The target was a cytoplasmic protein from Gammaproteobacteria, possibly a single domain of it.

Target sequence: MDIPYQAIPKETLSNMIEEFVTRDGTDYGECELSLEEKVVQVMSLLKQGKAAIQYDESMEICEIVLLT

Starting minibinder sequence: SLKRRRAILKAMDEAIESSQKRFDRAVAKGELTEKVIREILAGAGIESEKHVKNLAKYADEMKKNPGLKAKIAKRARTYLTLAIVKHALSLLQ

Computed backbone of the complex, before any changes:
């Protein structure tokens, strides 16, 4: 199930993105980004429809998924 | 209908606020038990033993790692809020 990011309280969404970028050790560019810069980058991807928030029914968790 | 959709989203926001207050109080008192977790979820209209167990794991982690209590509580609080959002969105389907 896709969860529209707009339905999530902003504080919660920010915390979710922060957790995602902390657990993902991969740099998304040619230079290393700060935590805050990575959070802004993921928020931009959500706004562009290049990332989505999906609910995994079997695990009962929400996950950020990068779309290709 | 738009009226039903607005009512569900309003109820969601109220459930989030109320549940977060109960959660934060329980964490501060060291009383985030399965019983309390079940009551918090039930207050949001959620009956899921899997959510109870998942939140209870966070409570156990806070006890085992007191230096990380704030960080773990933040993760658990995010989990709870997202569970409420998902529940409310399922009612709109």
């Amino acid at each position: 199930m896709d969860i529209p990011y707009q339905a999530i309280p902003k504080e919660t969404l920010s915390n979710m993105i922060e957790e995602f970028v902390t657990r993902d050790g991969t740099d998304y560019g040619e230079c290393e980004l700060s935590l805050e810069e990575k959070v802004v980058q993921v928020m931009s991807l959500l706004k562009q429809g290049k990332a989505a928030i999906q609910y995994d029914e079997s695990m009962e968790i929400c996950e950020i998924v990068l779309l290709t | 209908s738009l009226k039903r959709r607005r009512a569900i989203l309003k109820a969601m926001d109220e459930a989030i606020e109320s549940s977060q207050k109960r959660f934060d109080r329980a964490v501060a008192k060291g009383e985030l038990t399965e019983k309390v977790i079940r009551e918090i979820l039930a207050g949001a209209g959620i009956e899921s033993e899997k959510h109870v167990k998942n939140l209870a794991k966070y409570a156990d982690e806070m006890k085992k790692n007191p230096g990380l209590k704030a960080k773990i509580a933040k993760r658990a609080r995010t989990y709870l809020t997202l569970a409420i959002v998902k529940h409310a969105l399922s009612l709109l389907q």

Every structure and outcome here was computed, and none was confirmed by experiment.

The predicted binding outcome for Y79L+K86E was a loss against the baseline, the best design so far and at this point the starting one. Both substitutions lay in the binder's fourth helix. Y79 had hydrogen-bonded to the backbone of target E60, whereas leucine made no lasting contact. K86 had rested against target M1, I3 and Y55 and formed a salt bridge with E57; glutamate kept only I3 and Y55. Either the missing hydrogen bond or the reversed charge could have been responsible, and neither substitution was kept.

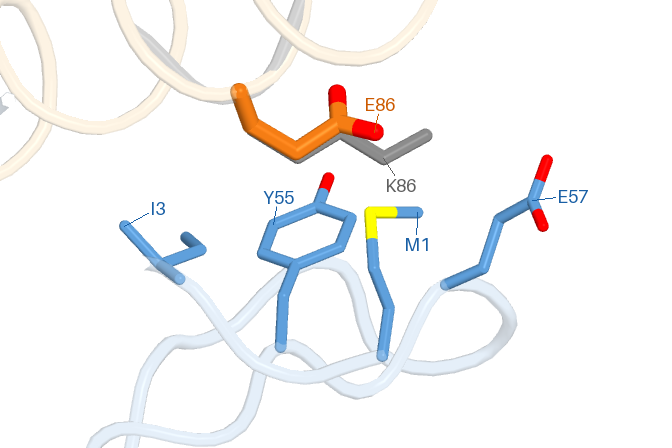
K86E beside target M1, I3, Y55 and E57, with the old side chain in gray, the new one in orange and target residues in blue. Each close-up shows one of several predicted models, with close polar atoms joined by dashes; a bond that most other predictions lack is treated as absent in the text.

With A42R, the binder appeared in the prediction to bind the target about as tightly as the baseline. Neither alanine nor arginine at this second-helix position engaged the target, so the added charge presumably had no partner to act on. The baseline stayed as it was.

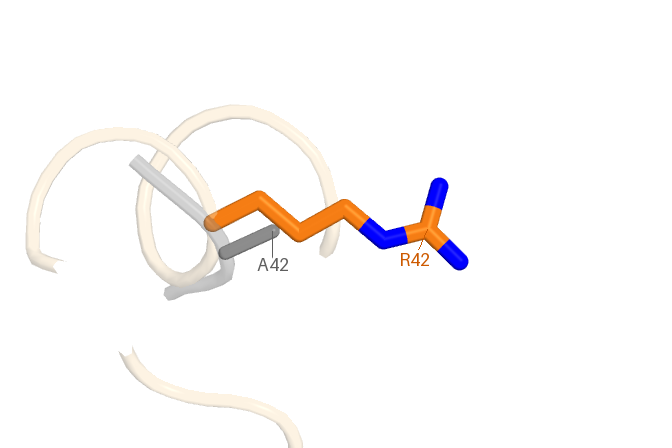
A42R, with no target residue near enough to be drawn.

The predicted affinity conferred by L82N trailed far behind that of the baseline. L82, in the fourth helix, had nestled among target I8, T12, M16 and C62, a largely nonpolar patch. With asparagine, the binder could no longer be placed reliably on the target. A polar amide is costly to bury without hydrogen-bonding partners, which suggested that leucine served as a hydrophobic anchor. It was retained.

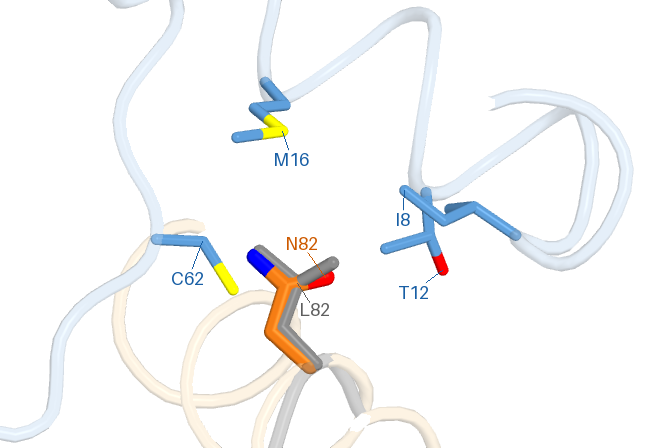
L82N laid onto the earlier design's pose, with target I8, T12, M16 and C62.

Set against the baseline, K86N was predicted to bind far more weakly. Asparagine still touched target Y55 and hydrogen-bonded to E57, but it lost M1, I3 and the salt bridge, while binder V85 lost target A7. The earlier design with glutamate here had kept I3 and suffered less, so the reach of the side chain may have mattered as well as its charge. Lysine stayed.

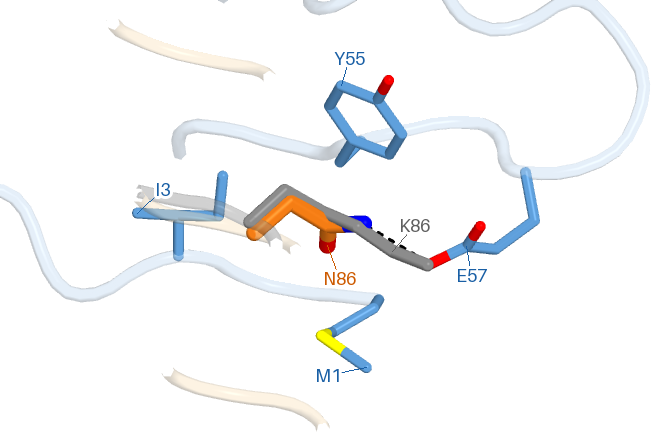
K86N with target M1, I3, Y55 and E57.

The M12Y+Q93W substitutions severely compromised predicted affinity. Binder M12, in the first helix, had only grazed target A7, and tyrosine made no consistent contact. At the binder's C terminus, tryptophan brushed target M1 as lightly as glutamine had. Elsewhere, binder Y79 lost its hydrogen bond to the target E60 backbone, and binder L89 lost target A7. The added bulk may have shifted the binder, though the local contacts did not show which substitution was responsible. Both were dropped.

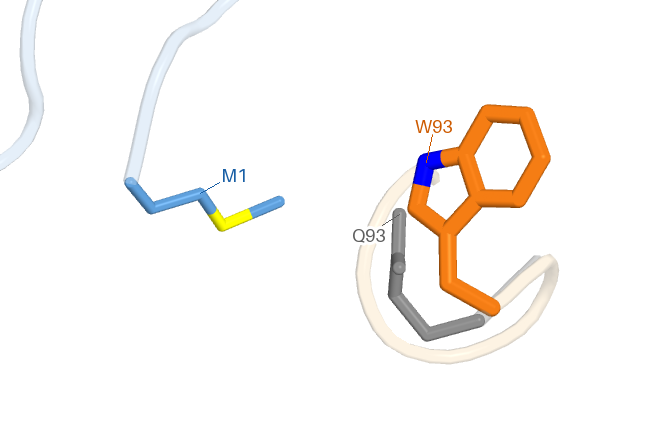
Q93W with target M1.

Predicted affinity following K50I+L89M increased relative to the baseline. In the third helix, isoleucine gave up the hydrogen bond from K50 to the target S58 backbone but still leaned on E60. In the fourth, methionine traded leucine's contact with target I3 for one with P4, keeping M1 and A7, and binder V85 gained target I8. Flexible methionine may have fitted the target's nonpolar N-terminal stretch better, but neither substitution was tested alone. The pair became the new baseline.

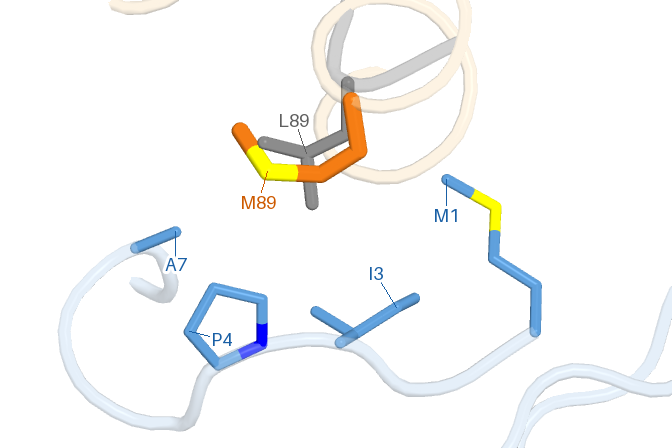
L89M with target M1, I3, P4 and A7.

For K53E, the computed binding outcome against this baseline was a wash. Although it sat in the third helix near residues that met the target, position 53 made no persistent contact as either lysine or glutamate. That probably explained why a full charge reversal mattered so little. It was not carried forward.

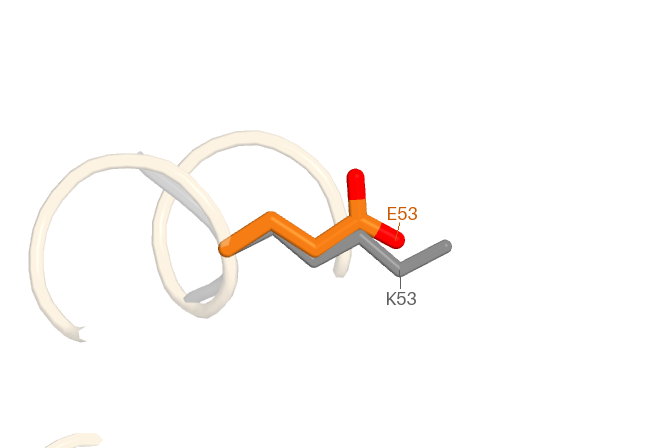
K53E, with no target residue within drawing range.

With M89I, the modelled binder appeared to hold the target about as tightly as before. Isoleucine kept target M1 and P4 and exchanged A7 for I3. This patch seemed to accept differently shaped hydrophobic side chains, each finding its own set of neighbours. Methionine remained in the baseline.

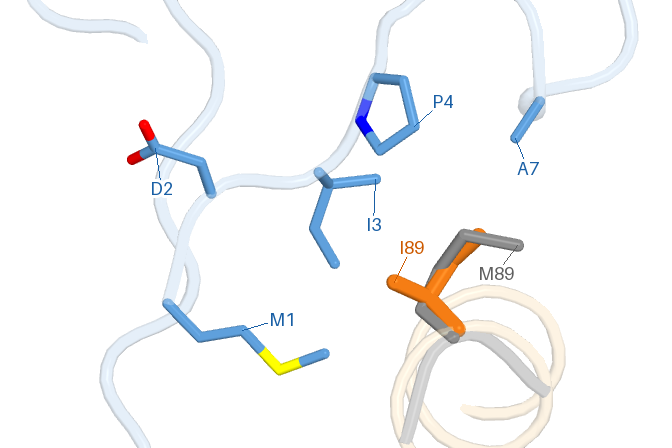
M89I with target M1, D2, I3, P4 and A7.

The predicted affinity conferred by T81H roughly equalled that of the baseline. T81, in the fourth helix, had lain against target P9 and T12; histidine left P9 but added a hydrogen bond to T12. Binder N54 gained a hydrogen bond to the target M59 backbone and binder T78 reached target N15, while binder R77 lost its salt bridge with target E11. The gains and losses may have cancelled, and threonine was kept.

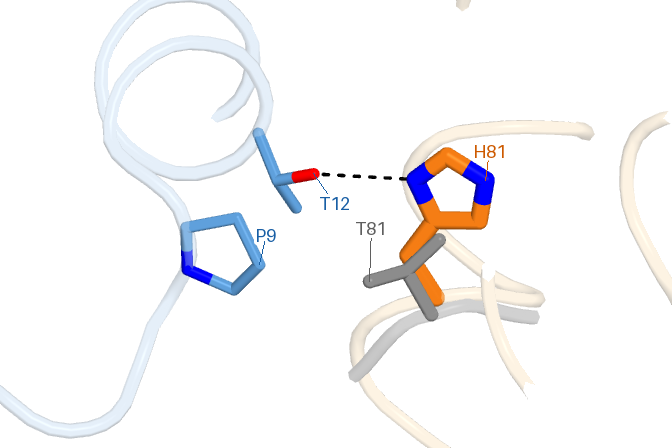
T81H with target P9 and T12.

S90W and the baseline were about equivalent in predicted binding. Near the end of the fourth helix, serine had only skimmed target M1, and tryptophan did no more. A large hydrophobic ring generally helps only if it finds a surface to cover, and this one apparently found little. It was not adopted.

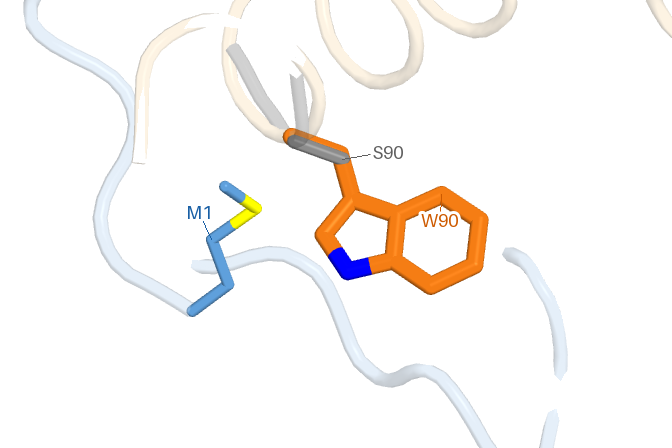
S90W with target M1.

The R77K+L82E substitutions compromised predicted affinity. Lysine kept the positive charge at fourth-helix position 77 but did not maintain arginine's salt bridge with target E11. Glutamate at 82 still met target M16 and C62 but lost I8 and T12. Because the T81H design had shed the same salt bridge without net harm, a charge in the nonpolar patch was the likelier cause, though this was not isolated. The baseline stood.

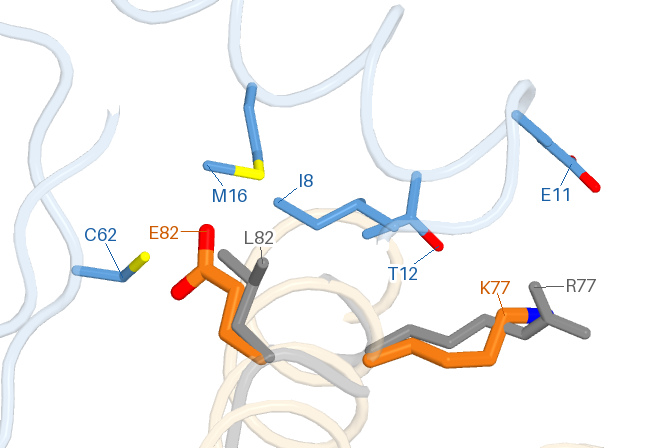
R77K+L82E with target I8, E11, T12, M16 and C62.

Following H51D+L82R, predicted affinity decreased sharply from the baseline. H51, in the third helix, had rested on target E60, and L82 had covered target I8, T12, M16 and C62. The variant gave no trustworthy binding arrangement, so its contacts could not be read. Aspartate might have repelled E60, and arginine could have been too large and too charged for the leucine's site. Both were discarded.

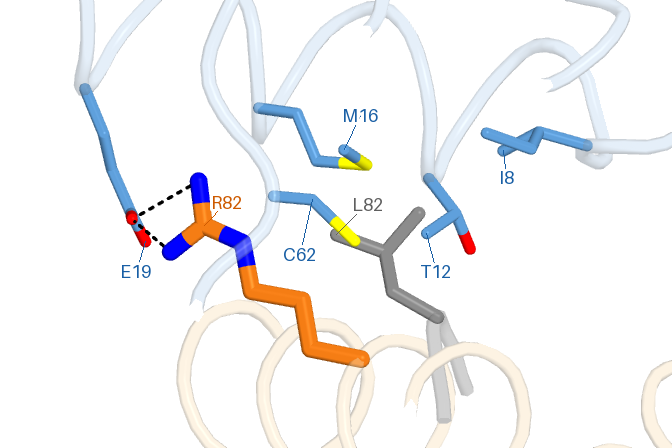
L82R with target I8, T12, M16, E19 and C62.

The predicted binding outcome for M89N was a large loss against the baseline. Asparagine only brushed target M1, P4 and A7, where methionine had made firm contact, and binder V85 lost target I8. New contacts from binder N54 to the target M59 backbone and from binder Y79 to target I61 did not compensate. Since leucine, methionine and isoleucine had all been accommodated, position 89 seemed to need a sizeable nonpolar side chain. Methionine stayed.

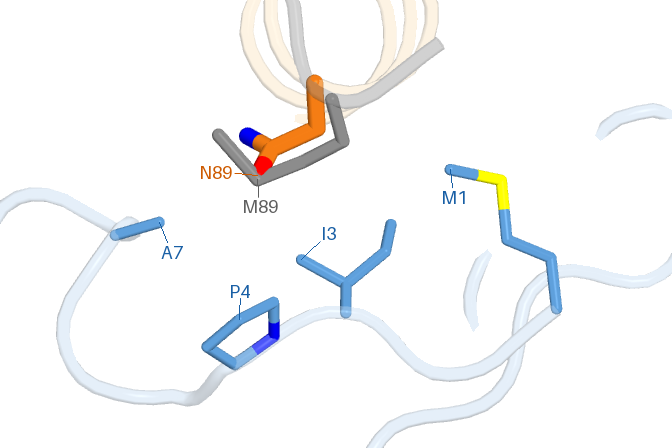
M89N with target M1, I3, P4 and A7.

With H51I, the binder appeared in the prediction to bind more tightly than the baseline. Isoleucine lay against target E60 just as histidine had, so its own contacts did not explain the gain. Nearby, however, binder N54 hydrogen-bonded to the target M59 backbone, and binder Y79 added packing against target E60. An aliphatic side chain may have helped the binder settle against this strand and the loop before it. H51I joined K50I+L89M in the baseline.

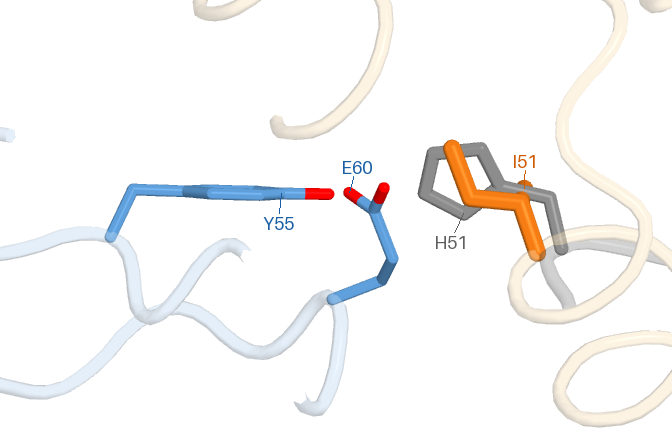
H51I with target Y55 and E60.

The predicted affinity conferred by V85W fell far short of the baseline's. Valine, in the fourth helix, had fitted against target A7 and I8. Tryptophan added I3, P9 and a hydrogen bond to the A7 backbone, while binder I50 and T78 gained target M59 and N15, respectively. Yet binder I16 lost target P9, binder K74 lost its packing against target N15, and binder R75 lost its salt bridge with target E19. The large ring probably displaced the binder despite its extra local contacts, and valine was kept.

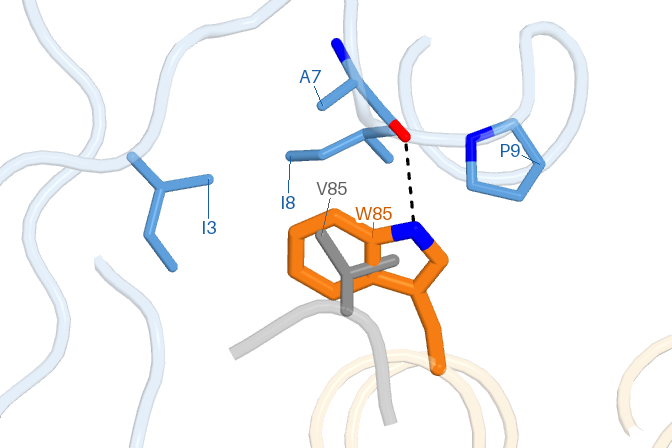
V85W with target I3, A7, I8 and P9.

I51L+K74E, compared with the baseline, was about equivalent in predicted binding. Leucine rested on target E60 as isoleucine had. In the fourth helix, glutamate at 74 still touched target N15 but could not keep lysine's salt bridge with E18. Binder T78 gained target N15, and binder K86 lost its salt bridge with target E57. These ion pairs seemed individually modest contributors, although the substitutions could have offset each other. Neither was carried forward.

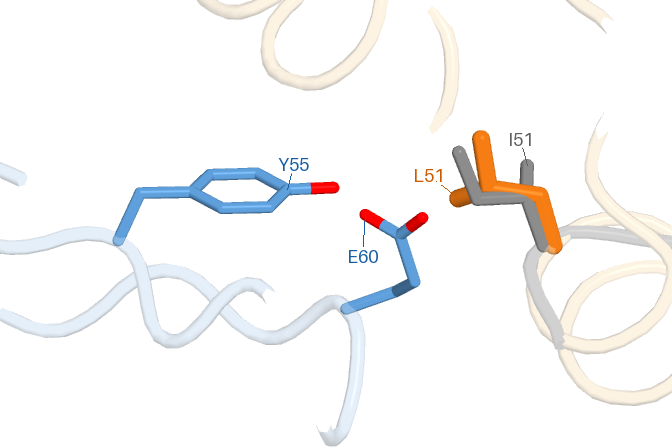
I51L with target Y55 and E60.

The N54F substitution heavily compromised predicted affinity. Phenylalanine at this third-helix position touched target I61 but could not replace asparagine's hydrogen bond to the M59 backbone. Binder Y79 also lost both its hydrogen bond and its packing with target E60, and binder K86 no longer lay against target E57. Earlier designs had managed without the N54 bond, so crowding by the ring probably added to the damage. Asparagine stayed.

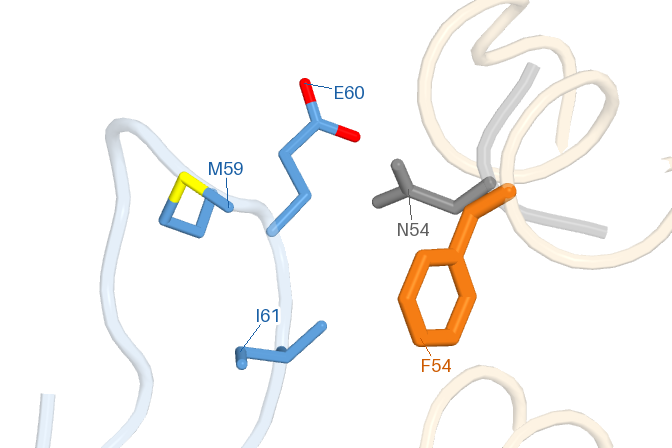
N54F with target M59, E60 and I61.

The best design overall carried K50I+H51I+L89M. It was predicted to bind far better than the starting design, with a confidently modelled interface.

Final minibinder sequence: SLKRRRAILKAMDEAIESSQKRFDRAVAKGELTEKVIREILAGAGIESEIIVKNLAKYADEMKKNPGLKAKIAKRARTYLTLAIVKHAMSLLQ

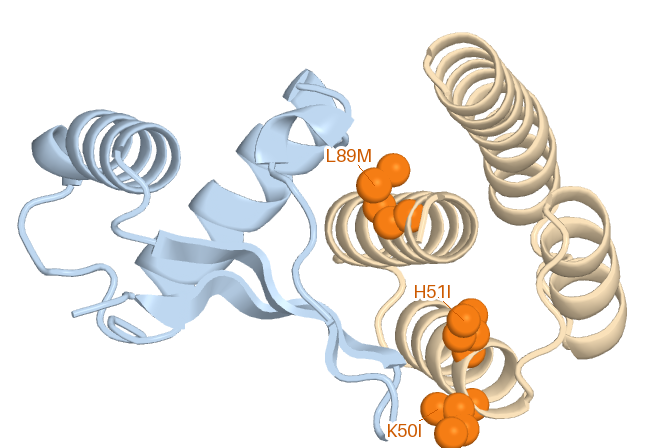
The whole final complex, with the target in pale blue, the binder in pale orange and the side chains that differ from the start as orange spheres.

The predictions favored a binder whose fourth helix laid well-fitted nonpolar side chains along the target. They preferred leucine at 82, against target I8, T12, M16 and C62; a compact valine at 85, against target A7 and I8; and methionine or isoleucine at 89, around target P4. Position 86 did best with lysine, whose long chain covered target M1, I3 and Y55 and reached E57.

Around target M59 and E60, the predictions favored isoleucine or leucine at binder position 51, with isoleucine at 50 supported only as part of a pair. Binder N54 and Y79 supplied hydrogen bonds to the target backbone there. The salt bridges from binder K74 and R77 looked more negotiable, and the substitutions tried at 42, 53, 81 and 90 offered no predicted benefit.

The changes to avoid, on these predictions, were polar or charged residues at 82, a short polar side chain at 86 or 89, and bulky aromatic rings at 54 or 85, even when those rings made new contacts of their own.